Design review of a minibinder against a bacterial phosphate ABC transporter substrate-binding protein

The target was a bacterial protein annotated as the substrate-binding component of a phosphate ABC transporter, and the sequence used may represent a single domain of it.

Target sequence: MIVNKENAVTELSKREIIDLYMGRNLYFPDGKLALRLDHPPTSEEREQFYQSLVKKTVAQVNAYWAKLLFTGRATPPMLMGNSNQVLDTIRNNRNAIGYIDEADLDQSVKVVGRVD

The starting design, a helical minibinder of 94 residues: SEREMVREYREYVREIRRTRKKFTIDEEAAQFMTVQEIRLNLFMLRQKKKEIREKGPSKKLEKAIKNLEKKIKKNLKKLKKLIKKHLKAAKKRQ

Computed backbone of the complex, before any changes:
């Protein structure tokens, strides 16, 4: 899990990450609203992330979020076009949170947790 | 304008909410994916406008905004067509 370097958060537990990415919490521990970033629906990054986080397929996550969005209960994470767009959005937005493969990680962002 | 495109987007989402029980899982998924594209396009539009405020305008930024507006309009038309198509199919199933 990665955030902007100027974000006050230094570490998030798996539970805190689940609560954010499944829409049970909208805020970082410091009370700031989180801009949650996701990967393209067909990407391996997204498939692996939700399998590790909540043991759900991409199809199950899409159905979950479609229901919440279309019943007015919550809004899903923002689906980015690729890993570079995730990194760029995090660099430019202090309250953005995302995930990437370690192979794509660079020093422009801060690591605050791992979902293996 | 951005304001008009946001209003149109919200109207389509409200229509989907009112009629959602009529749609199959696959129809709702297609609607959802188009909604997600529009949300991204609107987000990127706002990011480019923020960049203009912070770093000033450029031809590159102005072109990016025009392209995003075209994408939003195209995807709004796509969403409208999906809703119409899926309502027609739902009527045939009753």
């Amino acid at each position: 899990m990665i955030v902007n370097k100027e974000n006050a958060v230094t570490e998030l537990s798996k539970r805190e990450i689940i609560d954010l990415y499944m829409g049970r919490n909208l805020y970082f521990p410091d009370g700031k609203l989180a801009l949650r970033l996701d990967h393209p629906p067909t990407s391996e990054e997204r498939e692996q992330f939700y399998q590790s986080l909540v043991k759900k397929t991409v199809a199950q996550v899409n159905a979950y979020w479609a229901k919440l969005l279309f019943t007015g209960r919550a809004t899903p994470p923002m689906l980015m076009g690729n890993s570079n767009q995730v990194l760029d959005t995090i660099r430019n937005n202090r309250n953005a949170i995302g995930y990437i493969d370690e192979a794509d990680l660079d020093q422009s962002v801060k690591v605050v947790g791992r979902v293996d | 304008s951005e304001r008009e495109m946001v209003r149109e987007y919200r109207e389509y989402v409200r229509e989907i909410r009112r009629t959602r029980k009529k749609f199959t899982i696959d129809e709702e998924a297609a609607q959802f994916m188009t909604v997600q594209e529009i949300r991204l396009n609107l987000f990127m539009l706002r990011q480019k406008k923020k960049e203009i405020r912070e770093k000033g305008p450029s031809k590159k930024l102005e072109k990016a905004i025009k392209n995003l507006e075209k994408k939003i309009k195209k995807n709004l038309k796509k969403l409208k067509k999906l809703i119409k198509k899926h309502l027609k199919a739902a009527k045939k199933r009753q």

The site comprised a target helix carrying Asn62, Trp65, Ala66, Leu69, Phe70 and Thr71, the loop from Pro76 to Met80, and nearby residues including Leu35, Pro41, Thr89 and Asn93. The binder met it with its first two helices. All structures and outcomes here came from computational prediction, and none from experiment. Each candidate was made from the running best, initially the starting design, and compared with it. Swapped residues always belong to the binder.

Candidate 1. Alanine went in place of Arg17 on the first helix, and glutamate in place of Phe32 on the second. Arg17 had hydrogen-bonded to the backbone of target Leu69 and rested against Phe70, while Phe32 had nestled among target Asn62, Trp65, Ala66, Leu69, Phe70 and Pro76. The pair was predicted to destabilize the complex severely. No reliable binding arrangement emerged, so new contacts could not be read. Burying a carboxylate in a mostly nonpolar pocket was probably costly, and alanine had no side chain to supply the hydrogen bond, but the two effects could not be separated.

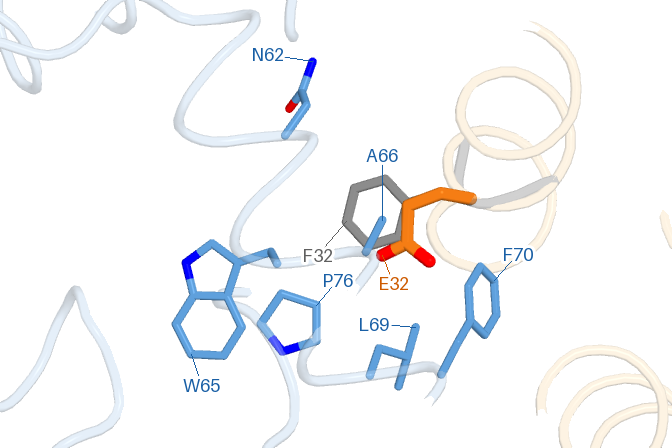
Glutamate (orange) in place of Phe32 (gray), with the variant laid onto the earlier design's pose, among target residues (blue) including Trp65, Leu69, Phe70 and Pro76. These views use one predicted model apiece and draw its polar contacts as dashes; a bond that most other predictions lack is treated as absent in the text.

Candidate 2. This had tyrosine in place of Arg20, which had lain against target Phe70 and Thr71, and glutamine in place of Arg39. On the second helix, Arg39 had hydrogen-bonded to the backbone of target Pro76 and touched Pro76 and Met78. The calculation strongly disfavored the candidate, and the binder's placement was too uncertain to interpret. Glutamine may have been too short to reach the loop backbone, or the stiff tyrosine ring may have fitted poorly.

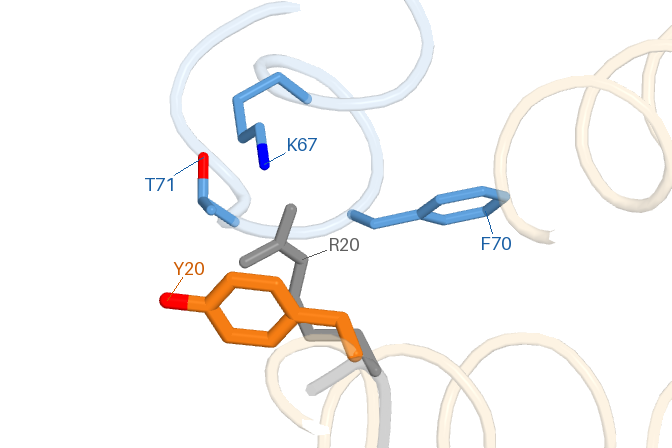
Tyrosine in place of Arg20, near target Lys67, Phe70 and Thr71.

Candidate 3. Lysine was put in place of Gln31, which had only grazed target Phe70, and tyrosine in place of Phe32, in the pocket around target Trp65 and Leu69. The swaps were predicted to be neutral and were not kept. Lys31 settled against Phe70, and Tyr32 retained all of the phenylalanine's partners. The pocket apparently accepted an added hydroxyl with the aromatic ring preserved.

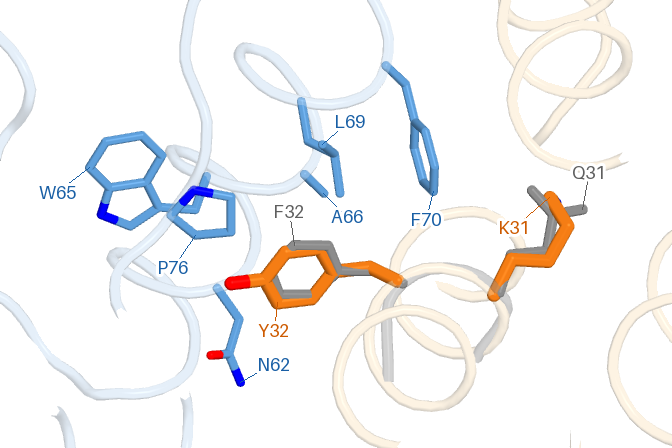
Tyrosine in place of Phe32 and lysine in place of Gln31, with target Trp65, Ala66, Leu69, Phe70 and Pro76.

Candidate 4. Farther along the second helix came methionine in place of Leu40 and phenylalanine in place of Met44. Leu40 had contacted target Met78 and Met80, and Met44 had just brushed Gln85. Together they were predicted to stabilize the complex, and this became the running best. Met40 lay against target Leu79 and Met80, and Phe44 against Met80 and Gln85, although binder Gln36 lost touch with Leu79. A flexible chain and a broad ring plausibly covered the nonpolar surface around Met80 more fully, though neither swap was tested alone.

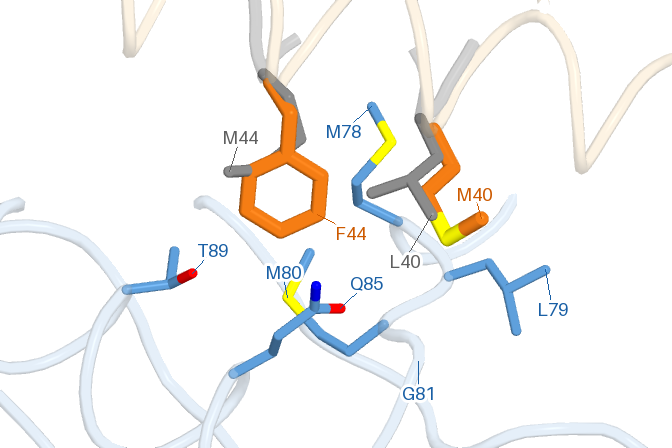
Methionine in place of Leu40 and phenylalanine in place of Met44, beside target Met78, Leu79, Met80 and Gln85.

Candidate 5. The swaps were lysine in place of Glu28, a neighbor of target Phe70, and leucine in place of Met40, which had touched target Leu79 and Met80. The prediction was strongly deleterious. Lys28 made only glancing contact with Phe70, and Leu40 met Met78 and Leu79 but not Met80. Binder Phe43 also lost Met80, while Gln36 regained Leu79. Uncovering Met80 may have hurt, as may reversing the charge at position 28, close to the arginines of the binder's first helix.

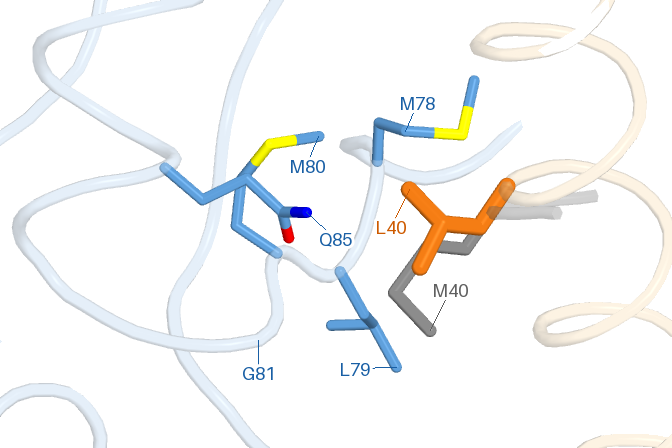
Leucine in place of Met40, alongside target Met78, Leu79 and Met80.

Candidate 6. Phenylalanine in place of Met33, which had leaned on target Pro41, was combined with glutamate in place of Gln47, a hydrogen-bond partner of target Asn93. The calculation neither favored nor disfavored them, and the running best stood. Phe33 reached both Pro41 and Asn62, Glu47 kept the bond to Asn93, and binder Lys50 bonded to the backbone of target Asn92. These added contacts brought no evident benefit, perhaps because they lay at the rim of the site.

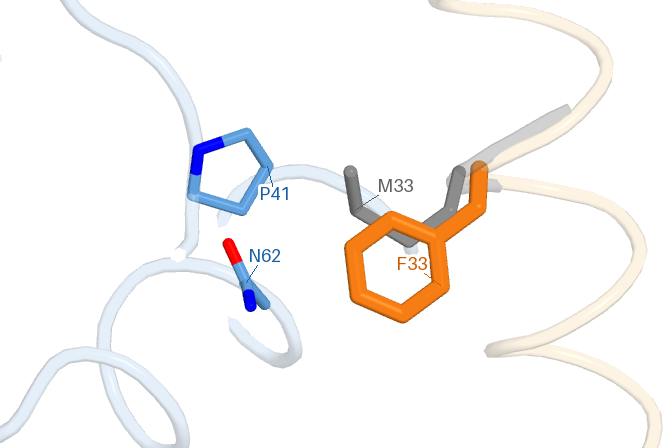
Phenylalanine in place of Met33, next to target Pro41 and Asn62.

Candidate 7. Here leucine stood in place of Arg17 and aspartate in place of Glu28, both of which had touched target Phe70 in the running best. A large destabilization of the complex was predicted. Leu17 contacted Phe70 and Thr71, and Asp28 still met Phe70, but binder Arg20 shifted from Thr71 to Lys67 and binder Gln31 came away from Phe70. The nonpolar leucine or the shorter acid may have disturbed how the binder enclosed that ring.

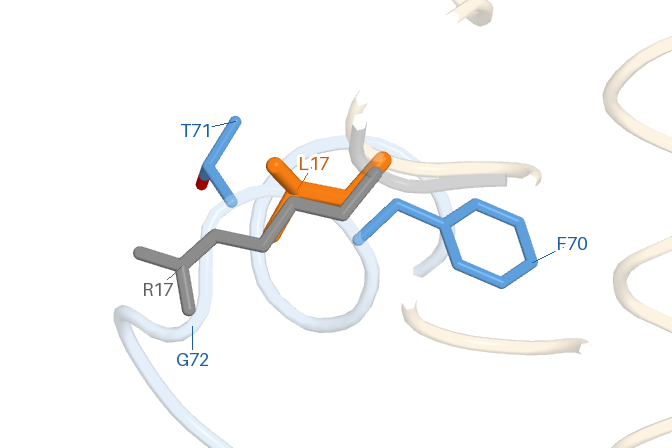
Leucine in place of Arg17, by target Phe70, Thr71 and Gly72.

Candidate 8. Leucine was placed at the position of Met33, against target Pro41, along with glutamate in place of Gln47, bonded to target Asn93. This pair was predicted to be neutral and was set aside. Both new residues kept their predecessors' partners. Position 33 seemed indifferent to the shape of its hydrophobic side chain, and the Asn93 amide could evidently bond to either glutamine or glutamate.

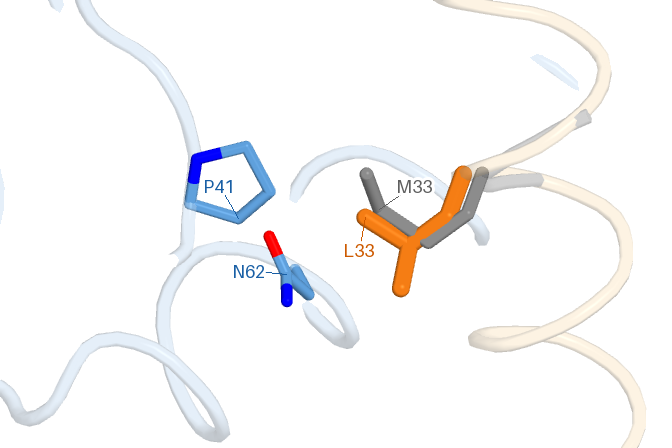
Leucine in place of Met33, with target Pro41 and Asn62.

Candidate 9. Lysine in place of Glu28, beside target Phe70, was paired with tryptophan in place of Phe43, which had sat among target Leu35, Met78, Met80 and Thr89. The calculation disfavored the result. Trp43 kept those neighbors, while Lys28 only skimmed Ala66 and Phe70. Binder Arg39 and Gln47 lost their hydrogen bonds to the target, and Arg20 left Phe70. The larger ring may have wedged the helix away from the surface, but Lys28 had now appeared in two disfavored candidates and was also suspect.

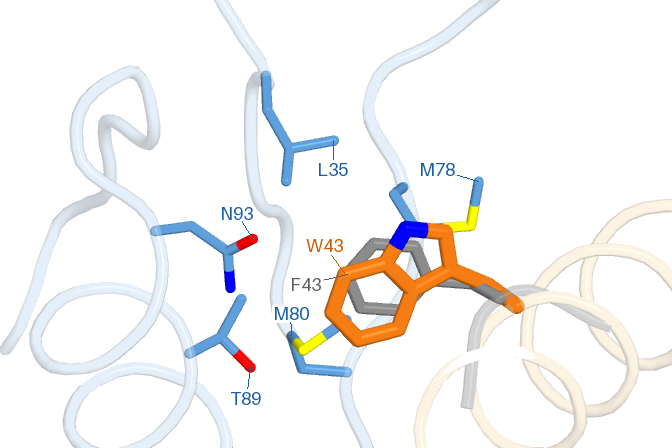
Tryptophan in place of Phe43, amid target Leu35, Met78, Met80 and Thr89.

Candidate 10. This carried methionine in place of Phe44, which had covered target Met80 and Gln85, and glutamate in place of Gln47, the partner of target Asn93. The predicted effect was neutral, leaving the running best unchanged. Met44 scarcely reached Met80 and Gln85, Glu47 held its hydrogen bond, and binder Lys50 again bonded to the backbone of target Asn92. Met40 may therefore have supplied much of the gain in candidate 4, unless Glu47 was masking the loss of the ring.

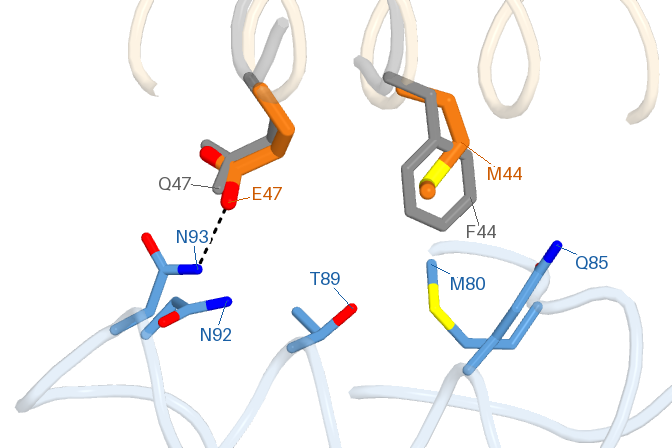
Methionine in place of Phe44 and glutamate in place of Gln47, facing target Met80, Gln85, Asn92 and Asn93.

Candidate 11. Leucine went in place of Gln31, by then in contact with target Phe70, and isoleucine in place of Arg39, which had bonded to the target Pro76 backbone and touched Pro76 and Met78. The swaps were predicted to be deleterious. Leu31 still met Phe70, but Ile39 retained only Met78. Binder Gln36 slid from Pro76 to Leu79, and Gln47 lost its bond to Asn93. Together with candidate 2, this suggested that position 39 needed a long hydrogen-bond donor, although both tests included a second swap.

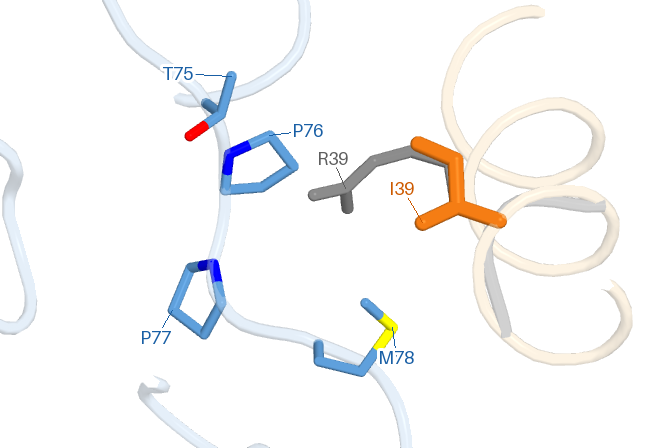
Isoleucine in place of Arg39, near target Pro76, Pro77 and Met78.

Candidate 12. Valine was tried in place of Ala29, a second-helix residue with no consistent target contact, with glutamate in place of Gln47, bonded to target Asn93. The combination was predicted to be beneficial and became the running best. Val29 reached target Asn62 and Ala63, and binder Ile25 also met Ala63, while Glu28 eased away from Phe70. Glu47 kept its bond. Since Glu47 had appeared in three neutral candidates, valine filling a gap against the target helix was the likelier cause, though it was not isolated.

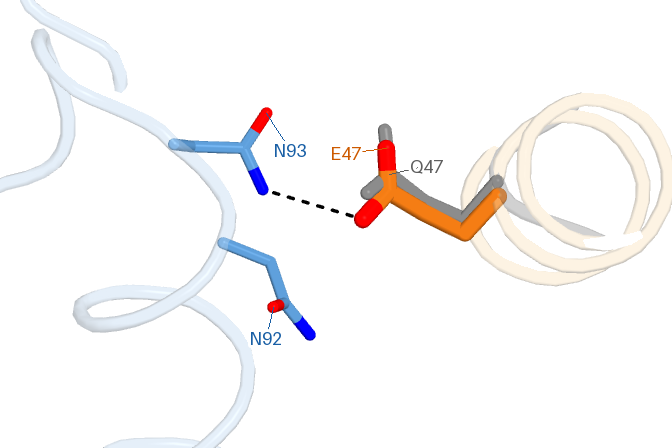
Glutamate in place of Gln47, beside target Asn92 and Asn93.

Candidate 13. Glutamine in place of Arg17, which had bonded to the target Leu69 backbone and touched Phe70, came with arginine in place of the binder's Lys70, a third-helix residue with no lasting target contact. The calculation was indifferent, and neither was adopted. Gln17 reproduced both of the arginine's interactions, and binder Arg70 stayed clear of the target. A hydrogen-bond donor thus seemed sufficient at position 17, without a positive charge.

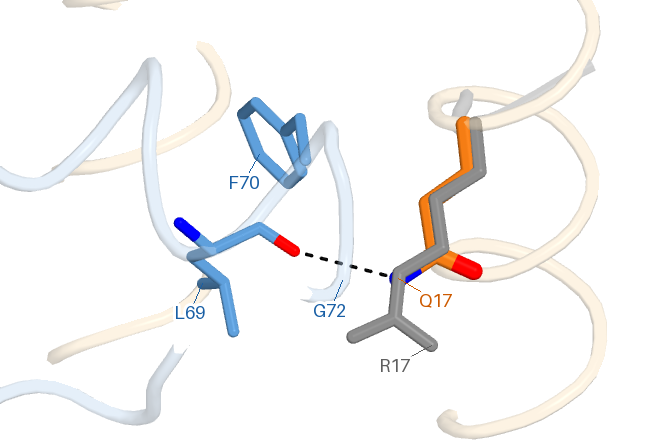
Glutamine in place of Arg17, with target Leu69, Phe70 and Gly72.

Candidate 14. Tryptophan took the place of Arg17, at target Leu69 and Phe70, and valine the place of Phe32, then surrounded by target Trp65, Ala66, Leu69, Phe70 and Pro76. This was predicted to be highly deleterious, and no dependable model of the complex resulted. Valine probably left much of the pocket empty, and tryptophan may have been too bulky and rigid to bond as arginine and glutamine had.

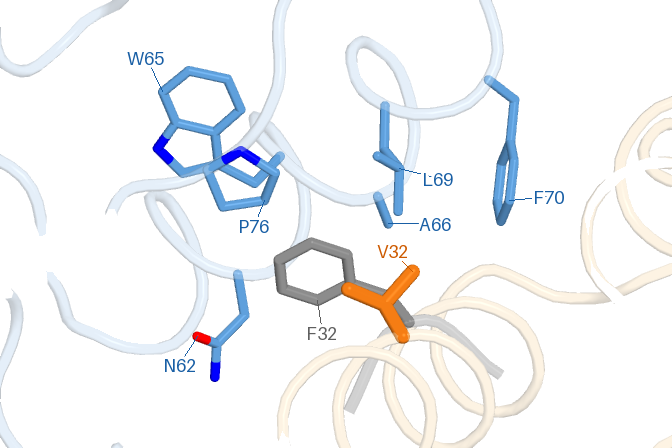
Valine in place of Phe32, among target Trp65, Ala66, Leu69, Phe70 and Pro76.

Candidate 15. Glutamine in place of Arg17, the residue bonded to target Leu69 and touching Phe70, was joined by phenylalanine in place of Met33, next to target Pro41. The predicted stability of the complex hardly moved, and the running best remained. Gln17 again preserved its interactions and Phe33 added target Asn62. Binder Gln36 picked up Leu79, while Val29 lost Ala63. The result agreed with the earlier tolerance of each swap.

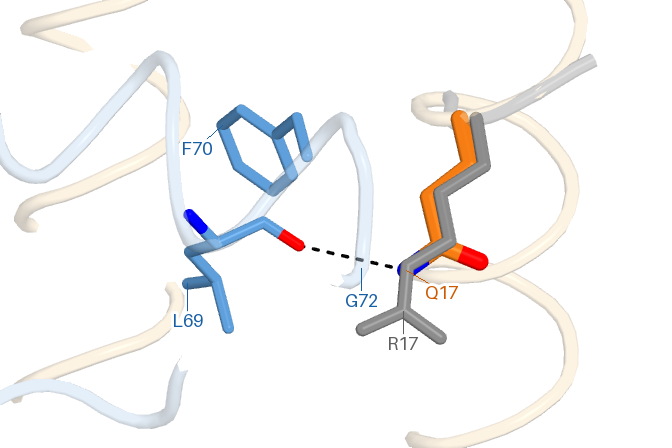
Glutamine in place of Arg17, shown against target Leu69, Phe70 and Gly72.

Candidate 16. Leucine was used both in place of Arg17, with its Leu69 bond and Phe70 contact on the target, and in place of Phe32, in the pocket between the target's helix and Pro76. The pair was heavily disfavored by the calculation. Leu17 touched Phe70 and Thr71 without the hydrogen bond, and Leu32 met the helix but no longer reached Pro76. New contacts from binder Ile25 to target Lys67 and from Met33 to Asn62 did not compensate. Nonpolar character alone was apparently insufficient at one or both positions.

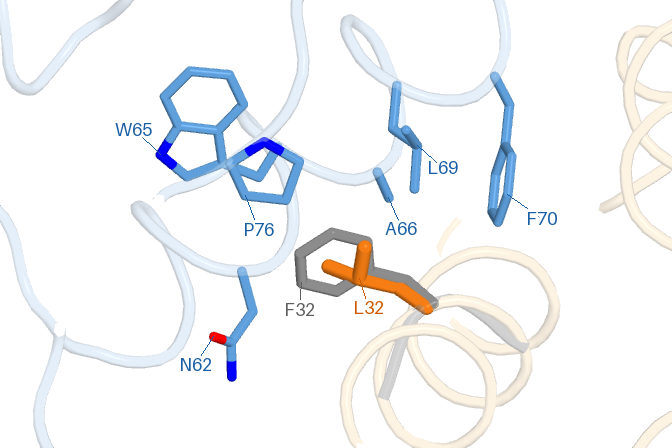
Leucine in place of Phe32, with target Asn62, Trp65, Leu69, Phe70 and Pro76.

Candidate 17. Histidine went in place of Arg20, which had rested on target Thr71, and methionine in place of Ile25, which had rested on target Ala63. A neutral effect was predicted, so neither was carried forward. Met25 kept Ala63, whereas His20 made only faint contact with Phe70 and Thr71. Close contact from position 20 appeared dispensable, pointing more toward Gln39 in candidate 2, although tyrosine could have clashed where the smaller histidine did not.

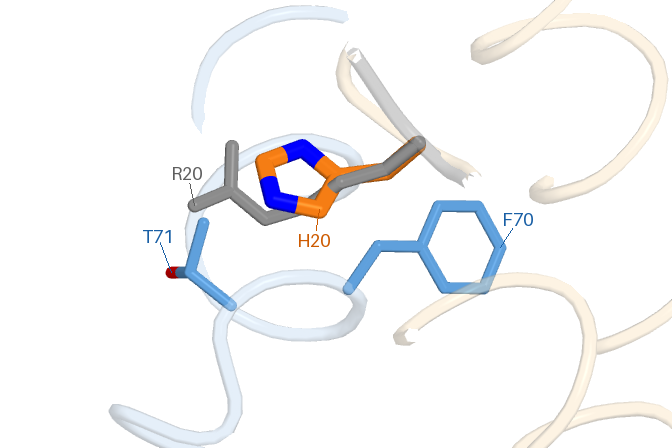
Histidine in place of Arg20, near target Phe70 and Thr71.

Candidate 18. The swaps were leucine in place of Glu28, now only brushing target Ala66 and Phe70, and lysine in place of Met40, against target Leu79 and Met80. They were predicted to be neutral and were not retained. Leu28 contacted Phe70, Lys40 kept both loop partners, and binder Ile25 reached target Lys67. Lysine's unbranched chain probably mimicked methionine's. An acid at position 28 seemed unnecessary in this background, though opposing effects of the two swaps could have cancelled.

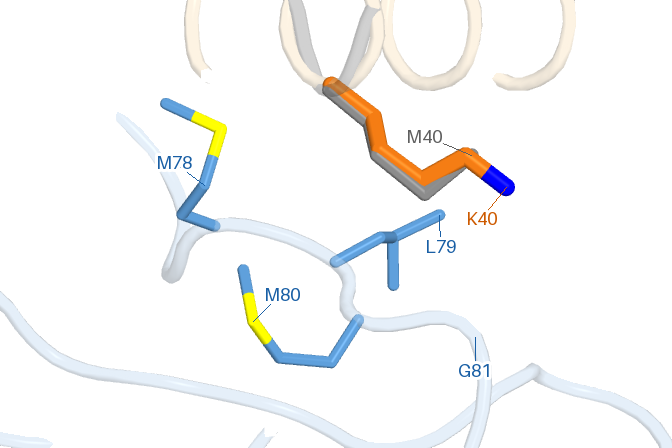
Lysine in place of Met40, alongside target Met78, Leu79 and Met80.

The best design overall was candidate 12, which differed from the start by Val29, Met40, Phe44 and Glu47. The calculation favored it over the starting design by a wide margin and modelled its interface with confidence.

Its sequence: SEREMVREYREYVREIRRTRKKFTIDEEVAQFMTVQEIRMNLFFLREKKKEIREKGPSKKLEKAIKNLEKKIKKNLKKLKKLIKKHLKAAKKRQ

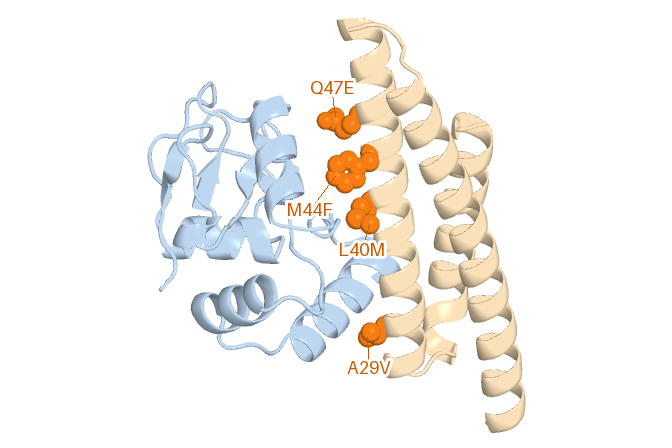
The whole final complex, with the target pale blue, the binder pale orange and the side chains that differ from the start as orange spheres.

The predictions favored a binder that surrounded target Phe70 and continued along the Pro76 to Met80 loop, although paired swaps left each position's role an inference. Position 32 appeared to need phenylalanine or tyrosine to span the pocket from Trp65 to Pro76. Backbone hydrogen bonds were best served by arginine or glutamine at 17 and arginine at 39. Binder Ile16, Val35 and Gln36 also lined this region but were never varied. The favored design had valine at 29 against target Asn62 and Ala63, a long unbranched chain at 40, and phenylalanine at 43 and 44 around target Met80, though methionine was tolerated at 44. Glutamine or glutamate suited 47, opposite target Asn93, and 33 accepted varied hydrophobic residues. The calculation disfavored candidates with glutamate, valine or leucine at 32, alanine, leucine or tryptophan at 17, and glutamine or isoleucine at 39. On weaker evidence, it also argued against tyrosine at 20, lysine or aspartate at 28, leucine at 31 or 40, and tryptophan at 43.